The target is an XRE family transcriptional regulator.

Target sequence: MNSQVQQIVDRIKELREILEVTQQQVADAVKVPIDEYVKYENGVSDIPIGVLYAIADYLKVDPTELLTGECPRMTSYTIVRGGKGVSVERYKGYKFTSLAFNYINRDMEPMIVDLSPNDTPPELVSHSGQEFNYVLEGKVVVTIGDKEFILQKGDSIYFDPSVMHGQHALDCDAKFLTVINE

Starting minibinder: HHENMTREEREEFRRMLRYFLAKRLLRVWEMLKRRGVDVSGMGISDLVEILDDLFDEYSLDELERRALDEEDEEFDEELYRKFERKWRRILRRR

Here is the predicted structure of the unmutated complex.
């Protein structure tokens, strides 16, 4: 077996063990029989790429990180192409995408936030540093303490995020750029 | 660009290229699946073989230029052909 393939198999096993997930749990999640999954982790059978995606999704890692063992670390620049950043859905209707996930020792956290409207009150948070929002699509309601501000495409707000704050879509899907300095 | 790099910097750069090429190969696999190609027989060993072939066939300068240009359709076609060879072998086994 190719040593690079063995390293992939080993990373899957190690991550599963760190997360305290059984082989049966992974097999069930990826919808393969347990005896087949055991062959994957032992390097006896080649892992289909579709199964790799399912394993990565269940273990909450990027399949490229399993394939390479790397999240590339950049010190002078990074380029993240449109739509290709690392995304996290924080909760239903609130997804953010990092635009500089692999820039080492970054002082700024630039992200794209996609919002879907819903009837649930916005989740308020606080954190250190400074925060800037710029609306790209739709209308965003920014809550800061007791105040609400309705921003539309092209509007921006700069604020002290140690005050409880949050964002939600007004009446349709919305998108904004955020840059957080911590 | 690579003339000014230490050995350690070249190895880090090589690992970075491997990451981006692997990510691009996964996109090509997804595209094949969306086109209705039966990709169920393509495994991680096939992807690793393609990565190894790319580093044998191209210089690091060429790989840098091609891996970082995600709109390089000619390179995407090359990757598609590499997967297509694996895909045709799978069909023949039937």
């Amino acid at each position: 077996m190719n040593s690079q393939v063995q390293q992939i198999v080993d990373r899957i096993k190690e991550l599963r063990e760190i997360l305290e997930v059984t082989q049966q749990q992974v097999a069930d999640a990826v919808k393969v029989p347990i005896d087949e999954y055991v062959k994957y982790e032992n390097g006896v059978s080649d892992i289909p790429i579709g199964v790799l995606y399912a394993i990565a999704d269940y273990l909450k890692v990027d399949p490229t990180e399993l394939l390479t063992g790397e999240c590339p670390r950049m010190t002078s620049y990074t380029i993240v192409r449109g739509g290709k950043g690392v995304s996290v859905e924080r909760y239903k209707g609130y997804k953010f995408t990092s635009l500089a996930f692999n820039y080492i020792n970054r002082d700024m956290e630039p992200m794209i936030v996609d919002l879907s409207p819903n009837d649930t009150p916005p989740e308020l948070v606080s954190h250190s540093g400074q925060e800037f929002n710029y609306v790209l699509e739709g209308k965003v309601v920014v809550t800061i303490g007791d105040k609400e501000f309705i921003l539309q495409k092209g509007d921006s707000i700069y604020f002290d995020p140690s005050v409880m704050h949050g964002q939600h879509a007004l009446d349709c899907d919305a998108k904004f750029l955020t840059v957080i300095n911590e | 660009h690579h003339e000014n790099m230490t050995r350690e910097e070249r190895e880090e750069f090589r690992r970075m290229l491997r990451y981006f090429l692997a990510k691009r190969l996964l996109r090509v696999w997804e595209m094949l699946k969306r086109r209705g190609v039966d990709v169920s027989g393509m495994g991680i060993s096939d992807l690793v073989e393609i990565l190894d072939d790319l580093f044998d066939e191209y210089s690091l300068d060429e790989l840098e230029r091609r891996a970082l240009d995600e709109e390089d359709e000619e390179f995407d076609e090359e990757l598609y052909r590499k997967f297509e060879r694996k895909w045709r072998r799978i069909l023949r086994r039937r």

All structures here are computed, and every effect on binding is a prediction drawn from the modelled interface, not a measurement.

The first trial puts tyrosine in place of Glu12 in the binder's first helix, a change predicted to be neutral for affinity. Glutamate only grazes the target's Arg73, while tyrosine lies against it and hydrogen-bonds to its backbone. The added contact brings no evident benefit, so the starting design remains the baseline, the best design so far.

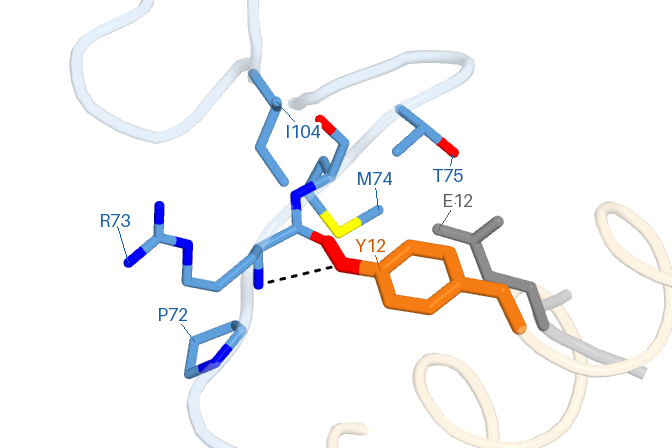
Tyrosine in place of Glu12 near the target's Arg73, with the old side chain gray, the new one orange and target residues blue. Dashes in these pictures mark polar contacts in a single prediction; the text goes by what most predictions agree on, which may be fewer bonds.

With lysine in place of Arg18 and leucine in place of Tyr19, the binder is predicted to bind less tightly than the baseline. Position 18 stays marginal. Leucine keeps the target's Thr64 and gains Thr68, but lacks the ring's contacts with Glu70 and Pro72. The binder's Arg15 also loses its salt bridge to Glu70. Leucine is the likelier cause, though it is not tested alone.

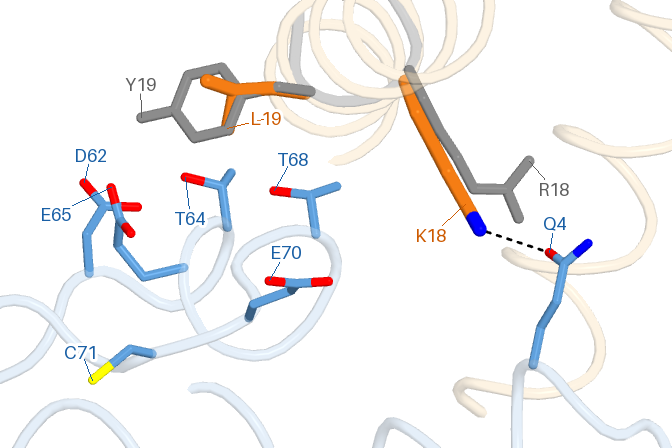
Lysine in place of Arg18 and leucine in place of Tyr19, with the target's Gln4, Thr64, Thr68 and Glu70.

Introduced together in the second helix, histidine in place of Ile44 and isoleucine in place of Leu47 are a predicted setback. Position 47 keeps its partners. Ile44 sits among the target's hydrophobic Val5, Ile8, Ile47, Leu52 and Leu67; histidine gives up the leucines and hydrogen-bonds to the target's Asp46. A polar ring probably suits this greasy site poorly.

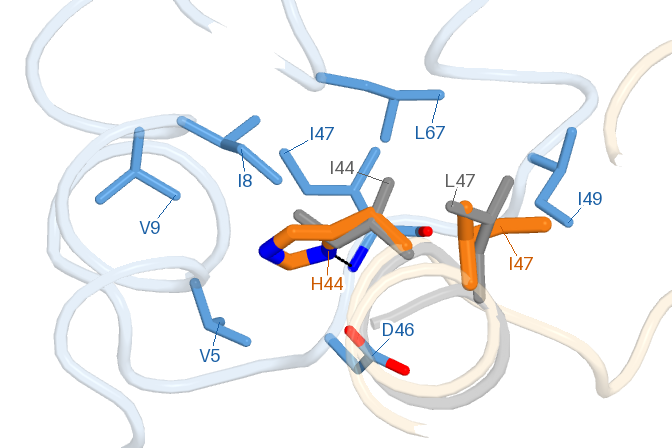
Histidine in place of Ile44 and isoleucine in place of Leu47, with the target's Val5, Ile8, Asp46, Ile47 and Leu67.

Tyrosine in place of Ile44, alone, sharply reduces predicted affinity. It keeps most of the hydrophobic partners but misses the target's Leu52. Meanwhile the binder's Val48 leaves the target's Val5, and the Arg15 salt bridge breaks. The flat ring may fit badly enough to disturb other parts of the interface.

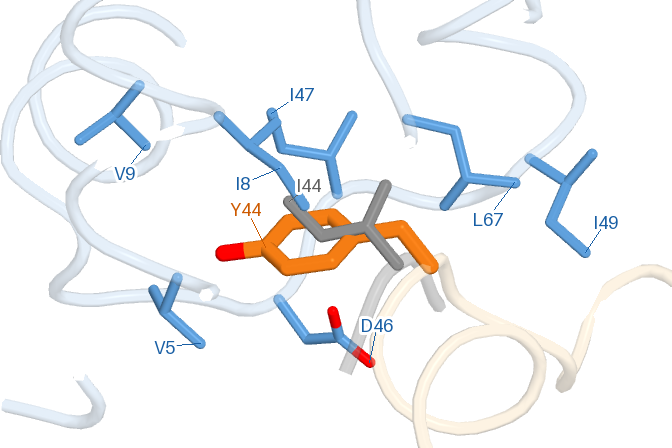
Tyrosine in place of Ile44, among the target's Val5, Ile8, Ile47 and Leu67.

With tryptophan in place of Met5 and arginine in place of Met16, predicted binding is about as tight as the baseline's. Position 5, in a loop, has no lasting target contact either way. Position 16, in the first helix, trades the target's Met74 for Arg73. The pair is not kept.

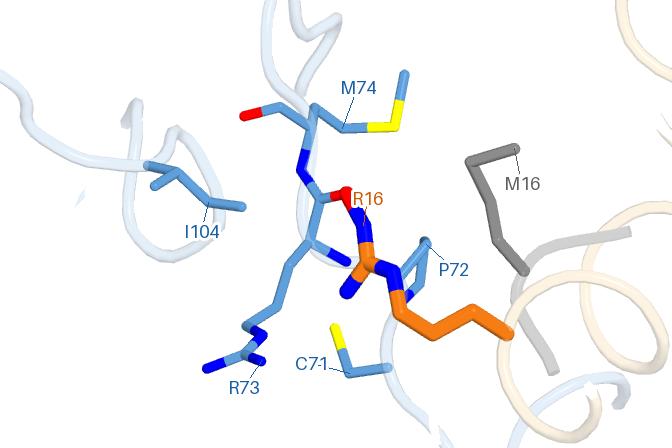
Arginine in place of Met16, near the target's Arg73 and Met74.

Leucine in place of Met16 and glutamate in place of Asp52 are together computed to be neutral. Leucine still rests on the target's Met74, and glutamate, in the second helix, still hydrogen-bonds to the target's Asn2. Similar chemistry preserves the contacts, and the baseline stands.

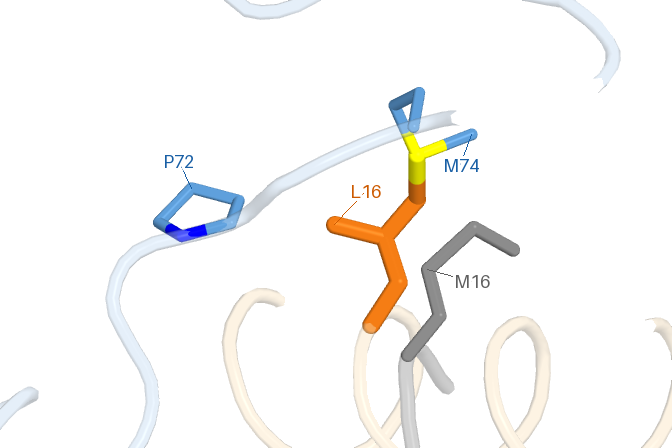
Leucine in place of Met16, beside the target's Pro72 and Met74.

Arginine in place of Met16, now alone, enhances predicted affinity. The contact with the target's Met74 disappears and arginine finds no stable partner, but the binder's Tyr19 gains the target's Glu65 and Thr68. The benefit may be indirect, through a better seating of the first helix. Contacts do not explain why the earlier pairing with Trp5 was neutral. This design becomes the baseline.

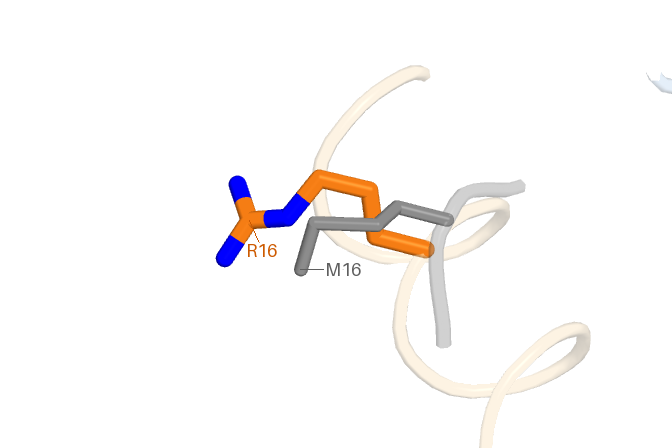
Arginine in place of Met16, with the old binder overlaid on the new pose and no target residue near enough to draw.

With arginine in place of Glu8, the binder is expected to bind less tightly. Glutamate, early in the first helix, has no regular partner, and arginine only brushes the target's Arg106 and Glu109. The binder's Arg18 loses a hydrogen bond to the target's Gln4, and Tyr19 loses Glu65. How the charge reversal would cause these losses is unclear.

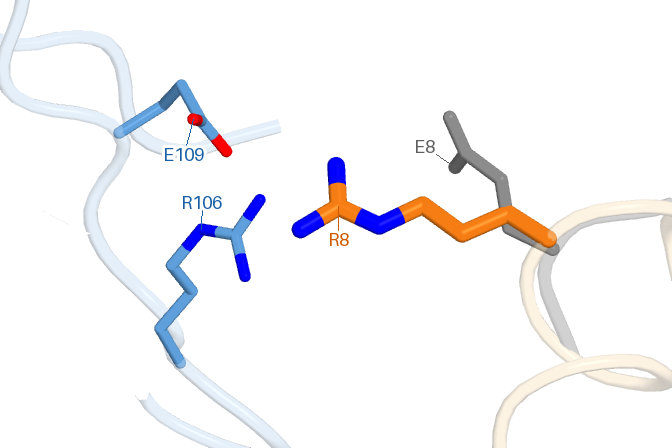
Arginine in place of Glu8 near the target's Arg106 and Glu109, with the old binder overlaid on the new pose.

Introduced into the first helix, arginine in place of Leu26 is a modelled setback. Leucine nestles against the target's Tyr53, Pro63 and Leu67. Arginine loses Leu67 and a backbone hydrogen bond to Tyr53, and the binder's Glu30 also leaves that tyrosine. A charged group is probably unwelcome in this largely nonpolar patch.

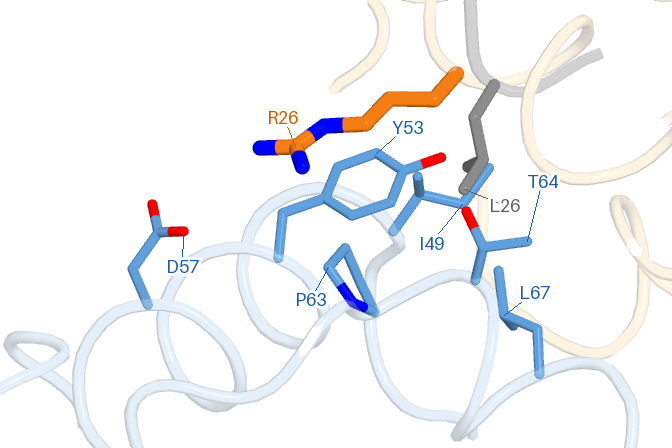
Arginine in place of Leu26, with the target's Tyr53, Pro63 and Leu67.

Lysine in place of Gly43 and phenylalanine in place of Ser45 together reduce predicted affinity. Lysine, in the loop before the second helix, adds packing on the target's Asp46, Ile47 and Pro48, and phenylalanine reaches its Asn2 and Val5. However, serine's side-chain hydrogen bond to the target's Asp46 is gone. Losing that bond, or glycine's backbone freedom, may outweigh the new packing.

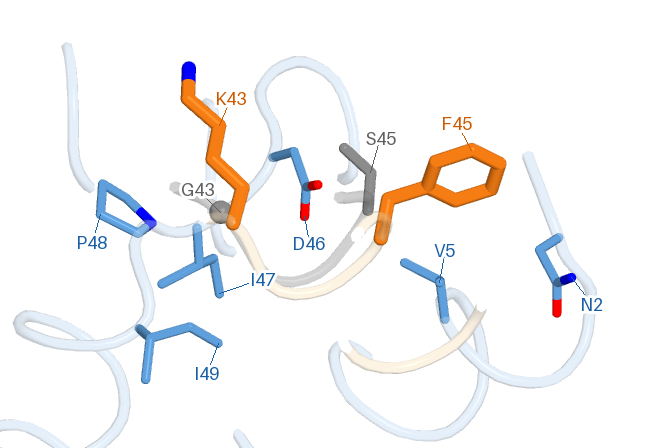
Lysine in place of Gly43 and phenylalanine in place of Ser45, with the target's Asn2, Val5, Asp46 and Pro48.

With methionine in place of Tyr19 and isoleucine in place of Val48, predicted binding is far weaker than the baseline's. Position 48 still touches the target's Gln4 and Val5. Tyrosine spans the target's Thr64, Glu65, Thr68 and Glu70, whereas methionine retains only Thr68. As with leucine earlier, losing the broad ring is the likely cost, though again another change accompanies it.

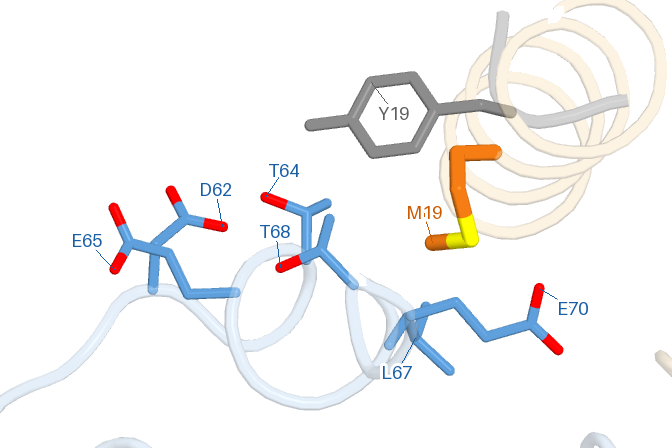
Methionine in place of Tyr19, with the target's Thr64, Glu65, Thr68 and Glu70.

Proline in place of Glu30 and leucine in place of Ile44 are together predicted to be neutral, and are not kept. Proline gives up glutamate's hydrogen bond and packing with the target's Tyr53. Leucine misses the target's Leu52 but holds Val5, Ile8 and Ile47. A branched aliphatic side chain seems acceptable here, and lost contact with Leu52 alone probably does not explain the earlier results with rings.

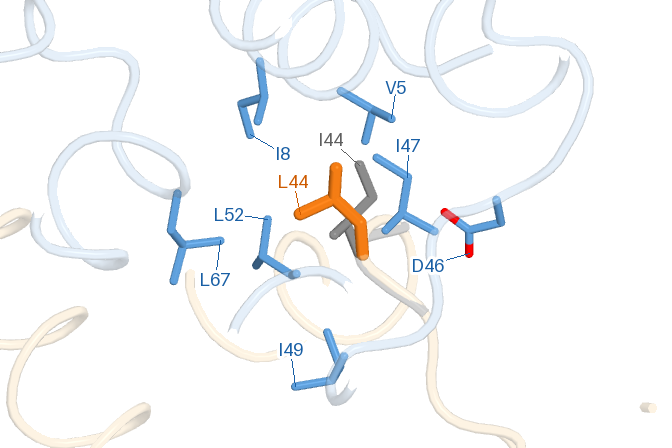
Leucine in place of Ile44, among the target's Val5, Ile8, Ile47 and Leu52.

Histidine in place of Lys23 with tyrosine in place of Ser45 lowers predicted affinity. In the baseline, Lys23 on the first helix forms a salt bridge with the target's Asp62; histidine, shorter and mostly uncharged, does not. Tyrosine reaches the backbone of the target's Gly43 but, like phenylalanine, lacks serine's side-chain bond to the target's Asp46. Either loss could be responsible.

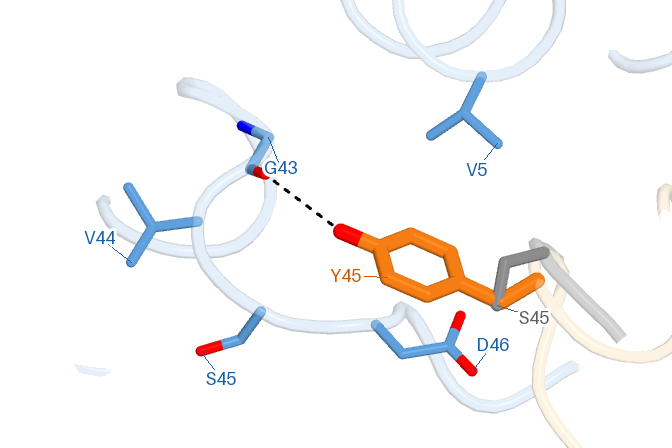
Tyrosine in place of Ser45, with the target's Val5, Gly43 and Asp46.

With tryptophan in place of Ile44, the binder is computed to bind less tightly. The ring reaches the target's Gln4 and Leu67 but loses packing on its Ile47 and Leu52, while the binder's Val48 lifts away from Gln4 and Val5. Tyrosine is smaller yet fared worse, so shape probably matters as well as bulk.

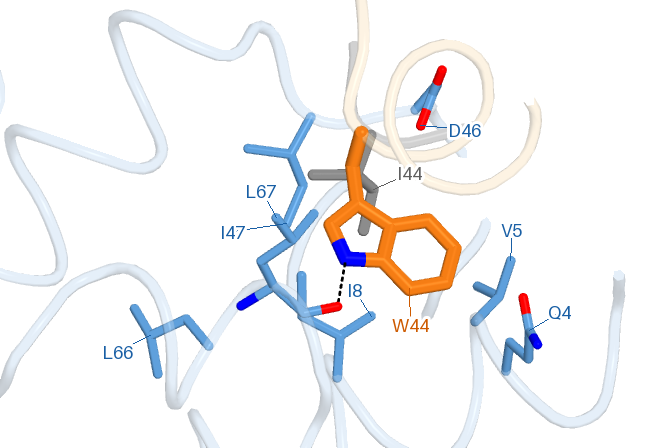
Tryptophan in place of Ile44, with the target's Gln4, Val5, Ile8 and Leu67.

Introduced together, arginine in place of Glu12 and asparagine in place of Asp52 are a predicted improvement. Position 12 has no persistent contact before or after, and asparagine keeps the hydrogen bond that aspartate now makes to the target's Gln4. The binder's Tyr19 regains the target's Pro72, while Arg18 loses its bond to Gln4. Shedding negative charge may suit the target's acidic surface, but the contacts explain little and neither change can be credited alone. Both enter the baseline.

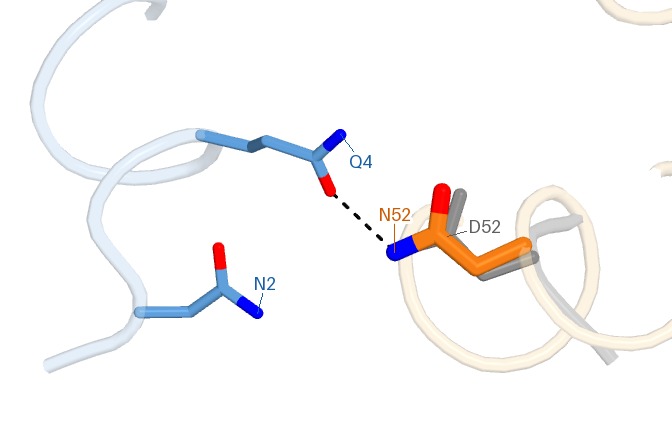
Asparagine in place of Asp52, near the target's Asn2 and Gln4.

Isoleucine in place of Arg18 reduces predicted affinity. Arginine only skims the target's Gln4, Leu67 and Thr68, while isoleucine settles against Thr68. Yet the binder's Tyr19 loses the target's Glu70 and Pro72, and the Arg15 salt bridge breaks. The local gain seems to come at its neighbours' expense, so Arg18 stays.

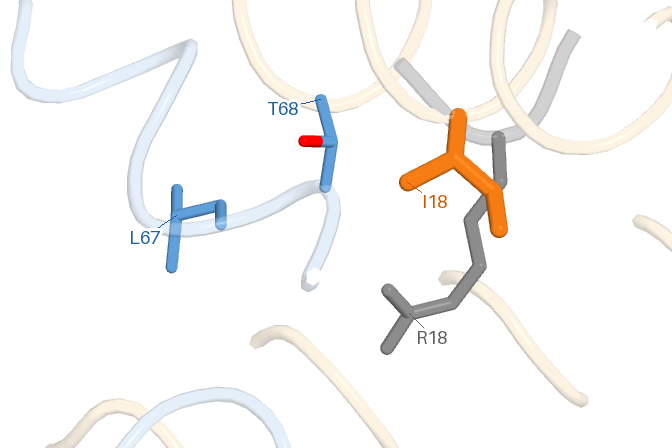
Isoleucine in place of Arg18 near the target's Leu67 and Thr68, with the old binder overlaid on the new pose.

The best design overall carries arginine in place of Glu12, arginine in place of Met16 and asparagine in place of Asp52. It is predicted to bind far better than the starting design, and its interface is modelled with confidence.

Final sequence: HHENMTREERERFRRRLRYFLAKRLLRVWEMLKRRGVDVSGMGISDLVEILNDLFDEYSLDELERRALDEEDEEFDEELYRKFERKWRRILRRR

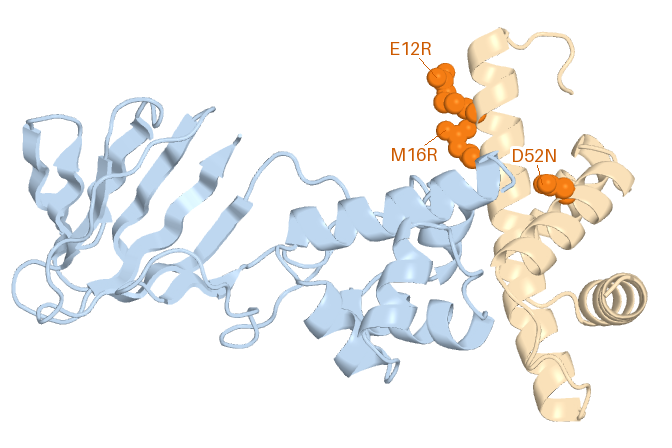
The final complex, with the target pale blue, the binder pale orange and the side chains that differ from the start as orange spheres.

For this target, the predictions favor a hydrophobic centre with polar edges. Binder position 44 suits isoleucine, or perhaps leucine, against the target's Val5, Ile8 and Ile47, and position 26 suits leucine against its Tyr53, Pro63 and Leu67. The binder's Trp29, Met42, Leu47 and Val48 supply further packing, and the backbone at 42 and 44 hydrogen-bonds to the target's backbone.

At the edges, the predictions favor keeping the binder's Tyr19 across the target's Thr64 to Pro72 stretch, Arg15 and Lys23 opposite its Glu70 and Asp62, and small, polar Ser45 beside its Asp46. The evidence for positions 19, 23 and 45 comes from paired changes, and position 15 is never varied. Arginine at 16 is favored, as is Arg12 together with Asn52, although neither arginine holds a steady target contact.

The predictions disfavor rings at 44, arginine at 8 or 26, isoleucine at 18 and, less certainly, aliphatic side chains at 19 or aromatic ones at 45. Extra contacts are a poor guide when they cost the existing hydrophobic fit or polar pairings.